Fitting an antibody to a loop of a YlxR domain protein

An isoleucine stands in a loop of the YlxR domain-containing protein from Fundidesulfovibrio, offering its branched, nonpolar side chain to the antibody Fv studied here. Every structure and outcome that follows comes from computation, and none from measurement.

Target sequence: MNPRNEPYAGPVRTCMVCRRRFPKHELTRHIWNGDLTPDVAQILPGRGYYRCAGEACTAKFPKRAAAARKGKGEGKRDEA

Starting Fv: VH: EVQLQESGPSLVKPSQTLSLTCSVTGDSITKGPRSWIRKFPGNKLEYMGYILPSGSTHYHPSLKSRISITRDTSKNQYYLQLNSVTTEDTATYYCASLKEEVWGAGTTVTVSS VL: DIVLTQSPATLSVTPGDSVSLSCRASQSVNNFLHWYQQKSHESPRLLIKYASTLESGIPSRFSGSGSGTDFTLSINSVETEDFGMYFCQQLKSSSFTFGGGTKLEIK

Co-folded model of the target and the binder:
């Protein structure tokens, strides 16, 4: 059971663009493998890059993920 | 050992709703994505859709208006409903554990009047 | 949809032959491509994941290669148990798709 206002206790991730934290399932996971590939099913191996559904965040995300891949990034290696 | 088993009718009339159950043993259905795939006569495979641990679903666009994937975590079962079937929906239906690559044995459904 | 085109549709061989099966994608799928085998009256069996990684328990005579749009499944010295259908599947798009299949049959 998951009451409407119950605090979320599951995994949390940070949107790479807006820096806000969300339940993992509210974010779209991406992995970098040749390009920035959406991983909707959350099954693909590799470092996860997460964005929220906001339009501004969606638009800015490709550049932010590319920068994070080259150096210190917002994302952290996690398994799918 | 994780096992998946499809169940449901083998014969459905055109315009009816096809309803199938996938019963899972040996692991929780909330541990990963759970999917439905079908194989048509002529050996064509179609990935129909999947349900995520969160309960969110993703459906193949060609089926989006007719398909529903749901689950009952207390029974460790998930379900396929396919509305308004035609003879073109005649196929063997598989449930599968997407990440673990475990498949059910399949159940053949014929759509015929 | 990402379309996967497998060729040839049917490949007739004698046990001991080495063969290659082709899968071509309508757009790049990077290395997100799996190969499955399906024998009559069986569920599909994963052979190769992510273009080239051999699945545990699969004989080493199977191998996969390619990336982007062109992929190959190779079977070195076909055994009688290898006859059946072979499918590629892409996982690049969230709407997963399969190729049309190649039937490997005895000559």
């Amino acid at each position: 059971m998951n009451p409407r206002n119950e605090p979320y206790a599951g995994p949390v991730r940070t949107c790479m663009v807006c820096r806000r934290r969300f339940p993992k399932h509210e974010l779209t996971r991406h992995i970098w493998n040749g390009d920035l590939t959406p991983d909707v099913a959350q099954i693909l191996p590799g470092r996860g890059y997460y964005r929220c559904a906001g339009e501004a965040c969606t638009a800015k995300f490709p550049k932010r993920a590319a920068a994070a891949r080259k150096g210190k990034g917002e994302g952290k290696r996690d398994e799918a | 050992e994780v096992q998946l088993q499809e169940s449901g009718p083998s014969l459905v009339k055109p315009s009816q709703t096809l309803s199938l159950t996938c019963s899972v043993t040996g692991d929780s259905i909330t541990k990963g994505p759970r999917s439905w795939i079908r194989k048509f006569p002529g050996n064509k495979l179609e990935y129909m859709g999947y349900i995520l641990p969160s309960g969110s679903t993703h459906y193949h666009p060609s089926l989006k208006s007719r398909i529903s994937i749901t689950r009952d975590t207390s029974k460790n079962q998930y379900y396929l409903q396919l509305n308004s079937v035609t003879t073109e929906d005649t196929a063997t239906y598989y449930c599968a554990s997407l990440k673990e690559e475990v498949w059910g044995a399949g159940t053949t459904v014929t759509v015929s009047s | 949809d990402i379309v996967l085109t497998q060729s040839p549709a049917t490949l007739s061989v004698t046990p001991g032959d080495s063969v290659s099966l082709s899968c071509r994608a309508s757009q790049s799928v990077n290395n997100f491509l799996h190969w499955y085998q399906q024998k009559s009256h069986e569920s599909p069996r994963l052979l190769i994941k992510y273009a080239s990684t051999l699945e545990s328990g699969i004989p080493s005579r199977f191998s996969g290669s390619g990336s982007g749009t062109d992929f190959t499944l190779s079977i070195n010295s076909v055994e009688t148990e290898d006859f059946g259908m072979y499918f590629c599947q892409q996982l690049k798009s969230s709407s997963f798709t399969f190729g049309g299949g190649t039937k490997l049959e005895i000559k």

The prefixes H: and L: mark the binder's heavy and light chains, each numbered sequentially, and unprefixed residues belong to the target. The isoleucine is Ile43, part of a largely nonpolar stretch from Val40 to Pro45. Nearby lies a polar patch of Asn33, Asp35 and Thr37. Each round edits the baseline, the best design so far.

The first round combines H:p.Leu52Thr, H:p.Leu98Gly and L:p.Leu91Arg. H:Leu52 in CDR-H2 rests on Ala41, H:Leu98 in CDR-H3 rests on Ile43, and L:Leu91 in CDR-L3 grazes Ile43 and Leu44. After these edits, the binder is predicted to bind far more loosely, and no reliable pose emerges. Removing nonpolar cover while bringing a charge near Ile43 is a plausible cause, though no single edit can be blamed.

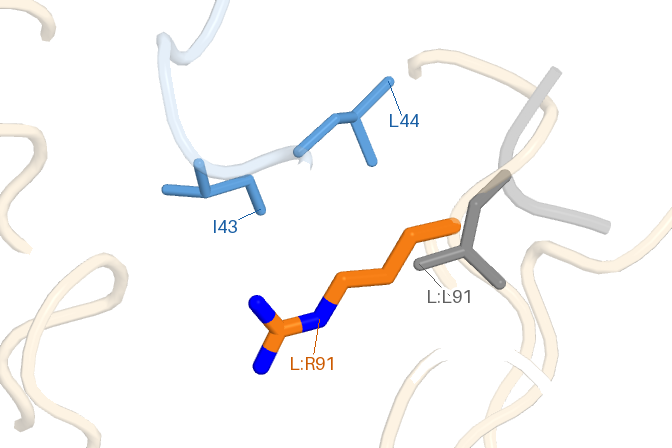
L:p.Leu91Arg beside Ile43 and Leu44, with the old side chain gray, the new one orange and target residues blue. In every panel, a dashed line is a polar contact in that particular model; the description keeps to bonds found in a majority of the models.

Next, L:p.Ser94Leu replaces a CDR-L3 serine lying against Val40. It would seem that this leaves predicted affinity higher, and the variant becomes the baseline. Leucine keeps the contact and probably buries the valine better than a small hydroxyl side chain can. Elsewhere, L:Phe96 gains contact with Ala41 and H:Lys99 with Ala80, while H:Tyr50 leaves Ala41 and L:Lys92 loses its salt bridge to Asp35.

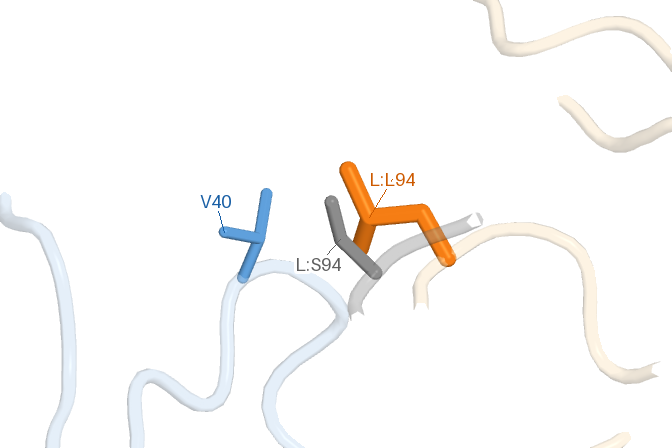
L:p.Ser94Leu beside Val40.

The third round joins H:p.Pro33Ala, L:p.Leu94Arg and L:p.Phe96Leu. H:Pro33 in CDR-H1 and L:Phe96 in CDR-L3 both touch Ala41 and Ile43, and L:Leu94 covers Val40. The variant loses predicted affinity. Arginine still reaches Val40 and the Asp35 salt bridge returns, but the alanine only brushes Ala41 and the new leucine finds no lasting partner. Thinner packing around Ala41 and Ile43 may explain the loss.

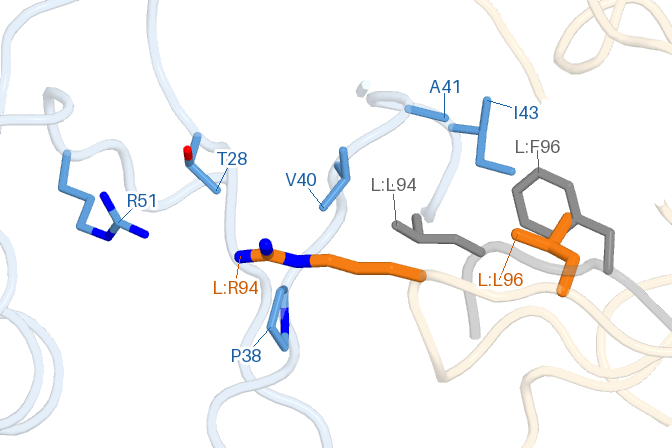
L:p.Leu94Arg and L:p.Phe96Leu, with target residues including Val40, Ala41 and Ile43.

In CDR-H2, H:p.Ser54Asp alters a serine that meets the helical residue His25. Given this edit, the variant is expected to fall short of the baseline in binding. Aspartate touches His25 without gaining a hydrogen bond, and H:Lys99 loses its packing against Ala80. A carboxylate held close to the backbone may give up water for little return.

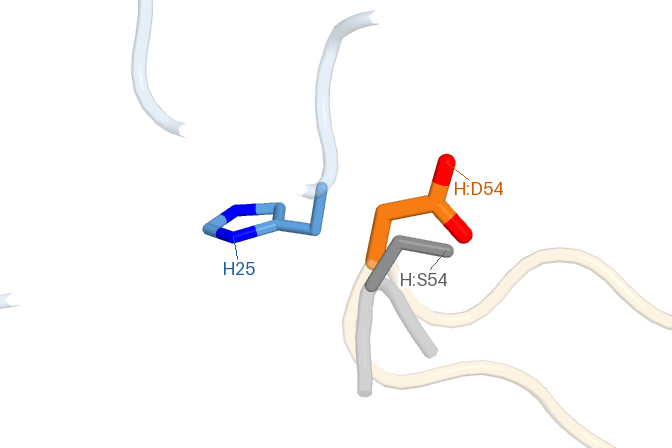
H:p.Ser54Asp beside His25.

The fifth round brings together H:p.Leu98Val, H:p.Lys99Trp and L:p.Phe96Met. H:Leu98 touches Ile43, and L:Phe96 touches Ala41 and Ile43. H:Lys99, in CDR-H3, hydrogen-bonds to the Ala80 backbone and sits near the like-charged Lys24. Relative to the baseline, this combination is predicted to bind worse. The pose shifts, with tryptophan spreading over Lys24, Arg29, Gln42 and Ile43. Valine and methionine scarcely reach Ile43, and H:Pro33 and H:Leu52 leave Ala41. The new contacts apparently fail to repay the disturbed fit.

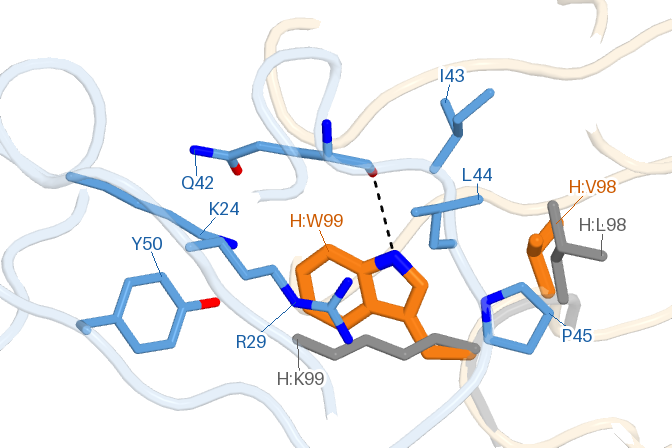
H:p.Lys99Trp and H:p.Leu98Val, with the old binder laid onto the new pose, near Lys24, Arg29, Gln42 and Ile43.

In CDR-L1, L:p.Phe32Leu replaces a ring lying against Ile31, Asn33 and Leu44. The result is a predicted gain in affinity, and the edit is carried forward. Leucine gives up Ile31 but keeps the other two. The Asp35 salt bridge re-forms and H:Lys99 meets Ile43, although L:Tyr50 and L:Phe96 lose contacts with that isoleucine. A smaller nonpolar group may let the neighboring loops settle more comfortably.

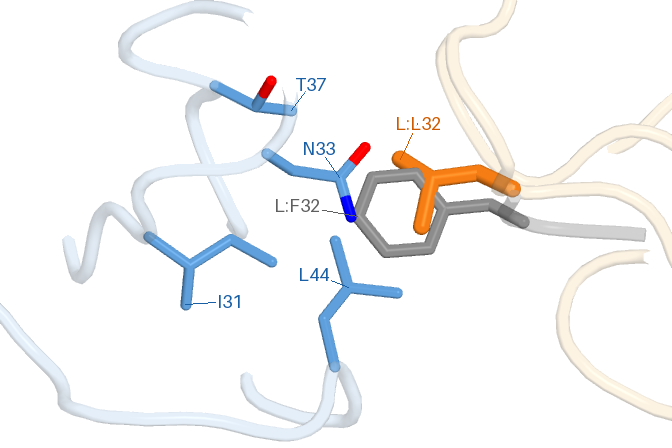
L:p.Phe32Leu among Ile31, Asn33, Thr37 and Leu44.

At the same position, L:p.Leu32Glu exchanges the leucine touching Asn33 and Leu44 for an acid. After this edit, the modelled binder likely holds far more loosely, and it has no dependable pose. Burying a carboxylate against Leu44 would be costly, and nearby Asp35 could add repulsion.

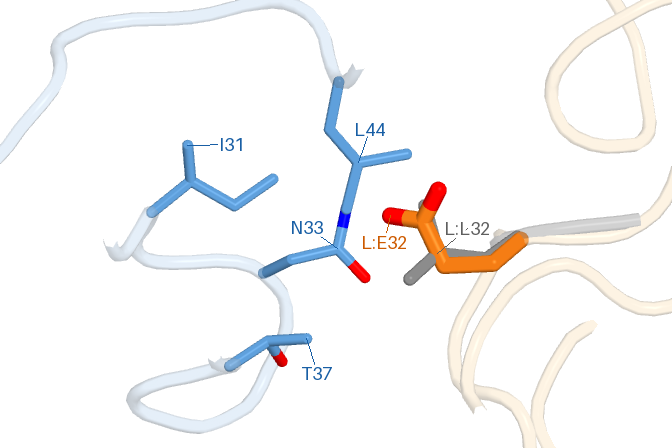
L:p.Leu32Glu laid onto the earlier pose, among Ile31, Asn33, Thr37 and Leu44.

With L:p.Leu94Met, attention returns to the leucine on Val40. It would seem that the edit leaves predicted affinity about where it was, so leucine stays. Methionine makes the same contact, suggesting that nonpolar bulk matters here more than exact shape.

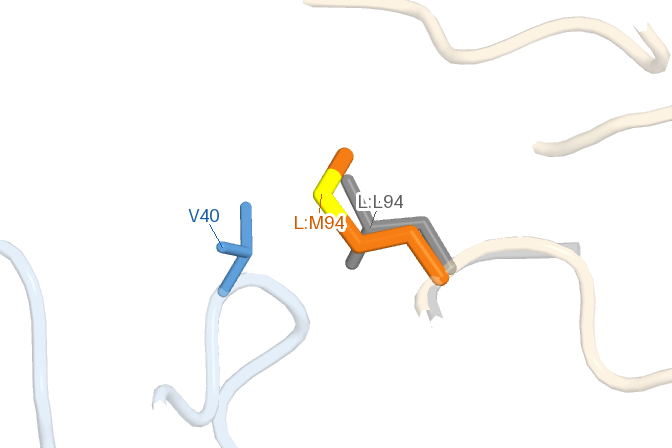
L:p.Leu94Met beside Val40.

The ninth round combines H:p.Pro33Ile, H:p.Lys99Trp and L:p.Asn31Leu. The proline touches Ala41 and Ile43, the lysine touches Ile43 and bonds to the Ala80 backbone, and the CDR-L1 asparagine bonds to Asn33. This variant loses a great deal of predicted affinity and cannot be placed with confidence. Crowding near Ile43 and the removal of two hydrogen-bonding side chains could both contribute.

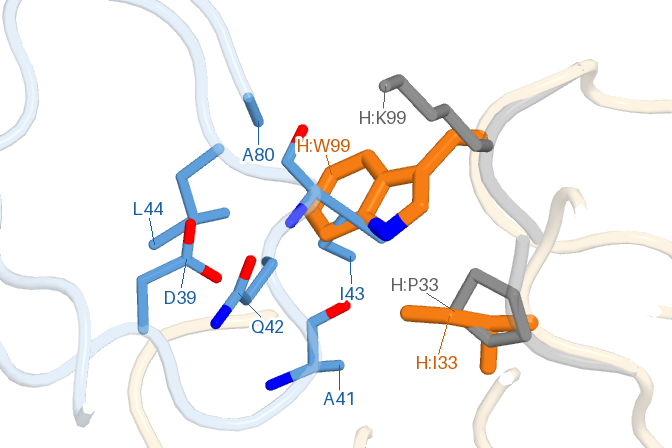
H:p.Lys99Trp and H:p.Pro33Ile laid onto the earlier pose, near Ala41, Ile43 and Ala80.

H:p.Leu98Ile then swaps a leucine on Ile43 for its isomer. Given this edit, the variant is expected to roughly equal the baseline in binding, and it is not kept. Isoleucine preserves the contact, and L:Phe96 regains Ile43. Either side chain seems to supply enough nonpolar surface.

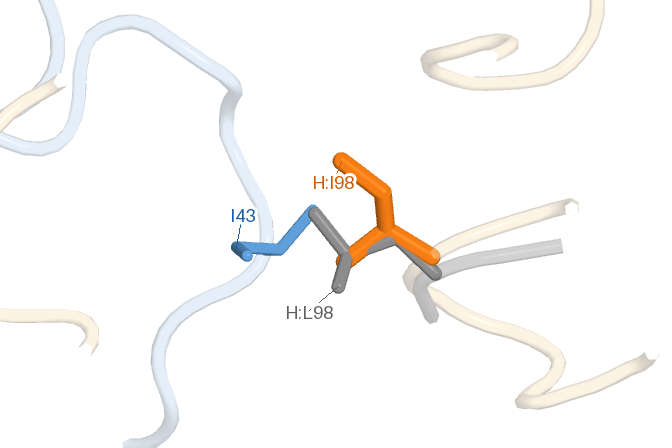
H:p.Leu98Ile beside Ile43.

H:p.Ser54Glu revisits the serine at His25. Relative to the baseline, the predicted binding is about the same, and serine remains. Glutamate touches His25 and adds nothing further. Charge alone therefore seems not to explain the aspartate result, and the longer side chain may leave its carboxylate better hydrated.

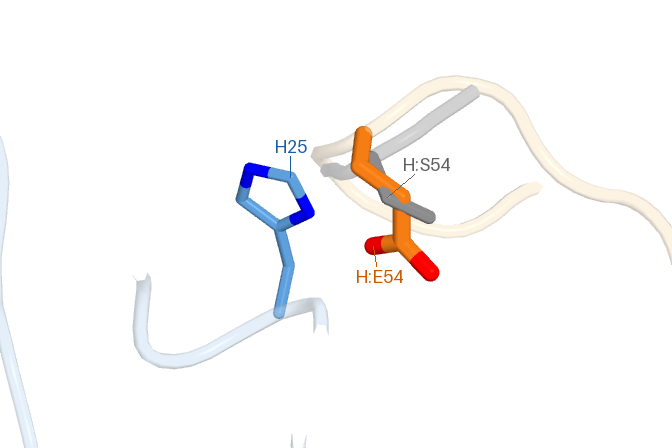
H:p.Ser54Glu beside His25.

The twelfth round joins H:p.Ser54Gln, L:p.Asn30Arg and L:p.Tyr50Lys. The serine meets His25, L:Asn30 in CDR-L1 hydrogen-bonds to Asn33, Asp35 and Thr37, and L:Tyr50 in CDR-L2 lies on Pro45. A large loss of affinity is predicted, with no trustworthy pose. Arginine may be too long for the asparagine's compact network, and lysine lacks a ring to lay against proline, but the effects cannot be separated.

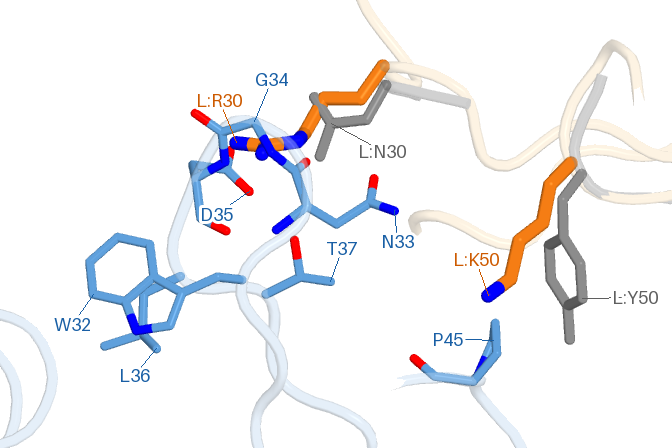
L:p.Asn30Arg and L:p.Tyr50Lys laid onto the earlier pose, near Asn33, Asp35, Thr37 and Pro45.

Next come H:p.Leu52Gly, H:p.Ser54Tyr and L:p.Asn31Ser. The old residues respectively touch Ala41, touch His25 and bond to Asn33. After these edits, the binder is predicted to bind tighter, and all three enter the baseline. Glycine makes no lasting contact, while tyrosine keeps His25 and reaches Tyr8 with both packing and a hydrogen bond. L:Ser31 bonds to Asn33 through side chain and backbone, and L:Asn30 and L:Phe96 gain Gly34 and Ile43, respectively. Glycine may make room for the ring, though the credit belongs to the set.

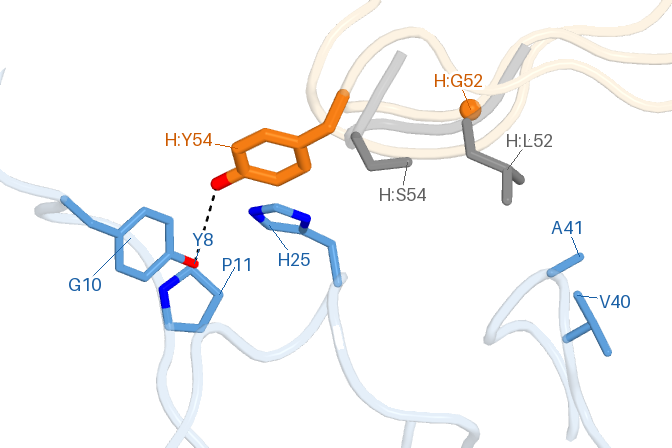
H:p.Ser54Tyr and H:p.Leu52Gly, with target residues including Tyr8, His25 and Ala41.

Another round combines H:p.Lys99Arg, L:p.Tyr50Leu and L:p.Leu91Val. The lysine touches Ile43 and Ala80, the tyrosine covers Leu44 and Pro45, and the leucine grazes Ile43 and Leu44. It would seem that these edits leave predicted affinity lower. Arginine bonds to the Gln42 and Ala80 backbones, but loses the lysine's packing and lies near Lys24. L:Leu50 keeps only Pro45, L:Val91 merely brushes Leu44, and L:Ser31 loses a bond to Asn33. Reduced nonpolar cover and charge repulsion are both plausible causes.

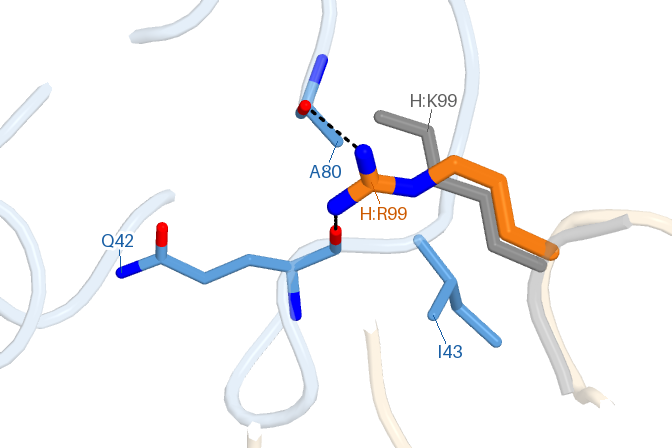
H:p.Lys99Arg beside Gln42, Ile43 and Ala80.

L:p.Leu32Ile moves the branch point of the side chain touching Asn33 and Leu44. The variant loses predicted affinity. Isoleucine retains both partners, yet L:Asn30 leaves Gly34 and the Asp35 salt bridge breaks. Branching next to the backbone may nudge the surrounding loops out of alignment.

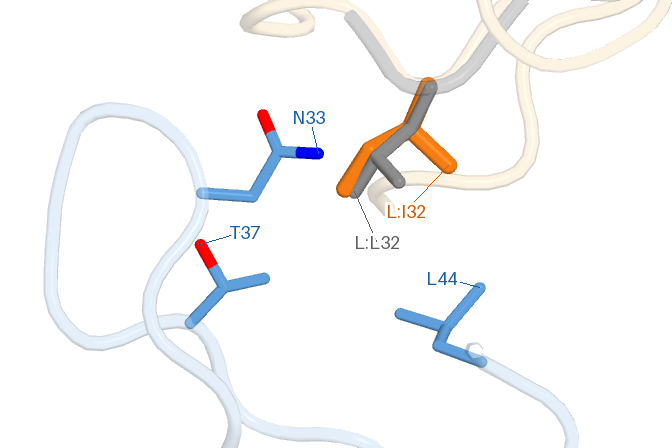
L:p.Leu32Ile beside Asn33, Thr37 and Leu44.

The best design thus carries H:p.Leu52Gly, H:p.Ser54Tyr, L:p.Asn31Ser, L:p.Phe32Leu and L:p.Ser94Leu. Its interface is modelled with confidence, and its predicted binding is far better than that of the starting Fv.

Final Fv: VH: EVQLQESGPSLVKPSQTLSLTCSVTGDSITKGPRSWIRKFPGNKLEYMGYIGPYGSTHYHPSLKSRISITRDTSKNQYYLQLNSVTTEDTATYYCASLKEEVWGAGTTVTVSS VL: DIVLTQSPATLSVTPGDSVSLSCRASQSVNSLLHWYQQKSHESPRLLIKYASTLESGIPSRFSGSGSGTDFTLSINSVETEDFGMYFCQQLKSLSFTFGGGTKLEIK

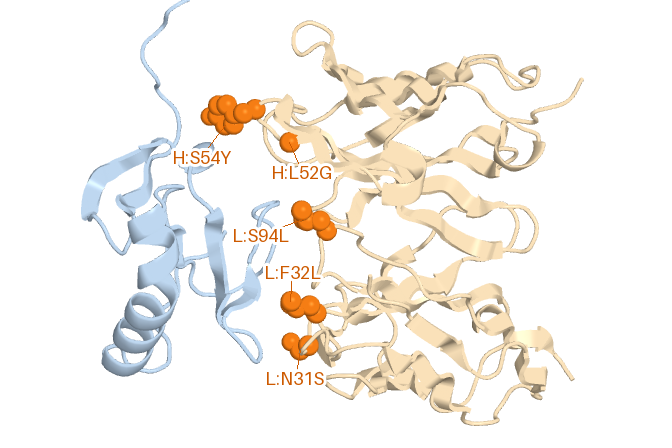
The final complex, with the target pale blue, the binder pale orange and side chains that differ from the start shown as orange spheres.

The predictions favor close nonpolar cover from Val40 to Pro45. Val40 suits leucine or methionine at L:94. Ile43 is enclosed by H:Pro33, L:Phe96, the stem of H:Lys99 and leucine or isoleucine at H:98, while Ala41 meets H:Pro33 and H:Tyr50. Leu44 and Pro45 take the ring of L:Tyr50, and L:32 does best with leucine among the residues tried.

At the polar patch, the favored design uses the small hydrogen-bonding side chains of L:Asn30 and L:Ser31, with L:Lys92 opposite Asp35. Toward Tyr8 and His25 it uses tyrosine at H:54, tested only alongside H:Gly52 and L:Ser31. The predictions argue against glutamate or isoleucine at L:32 and aspartate at H:54. On the weaker evidence of combined edits, they also discourage thinning the packing around Ile43, placing tryptophan at H:99, and replacing L:Asn30 and L:Tyr50 with long basic side chains.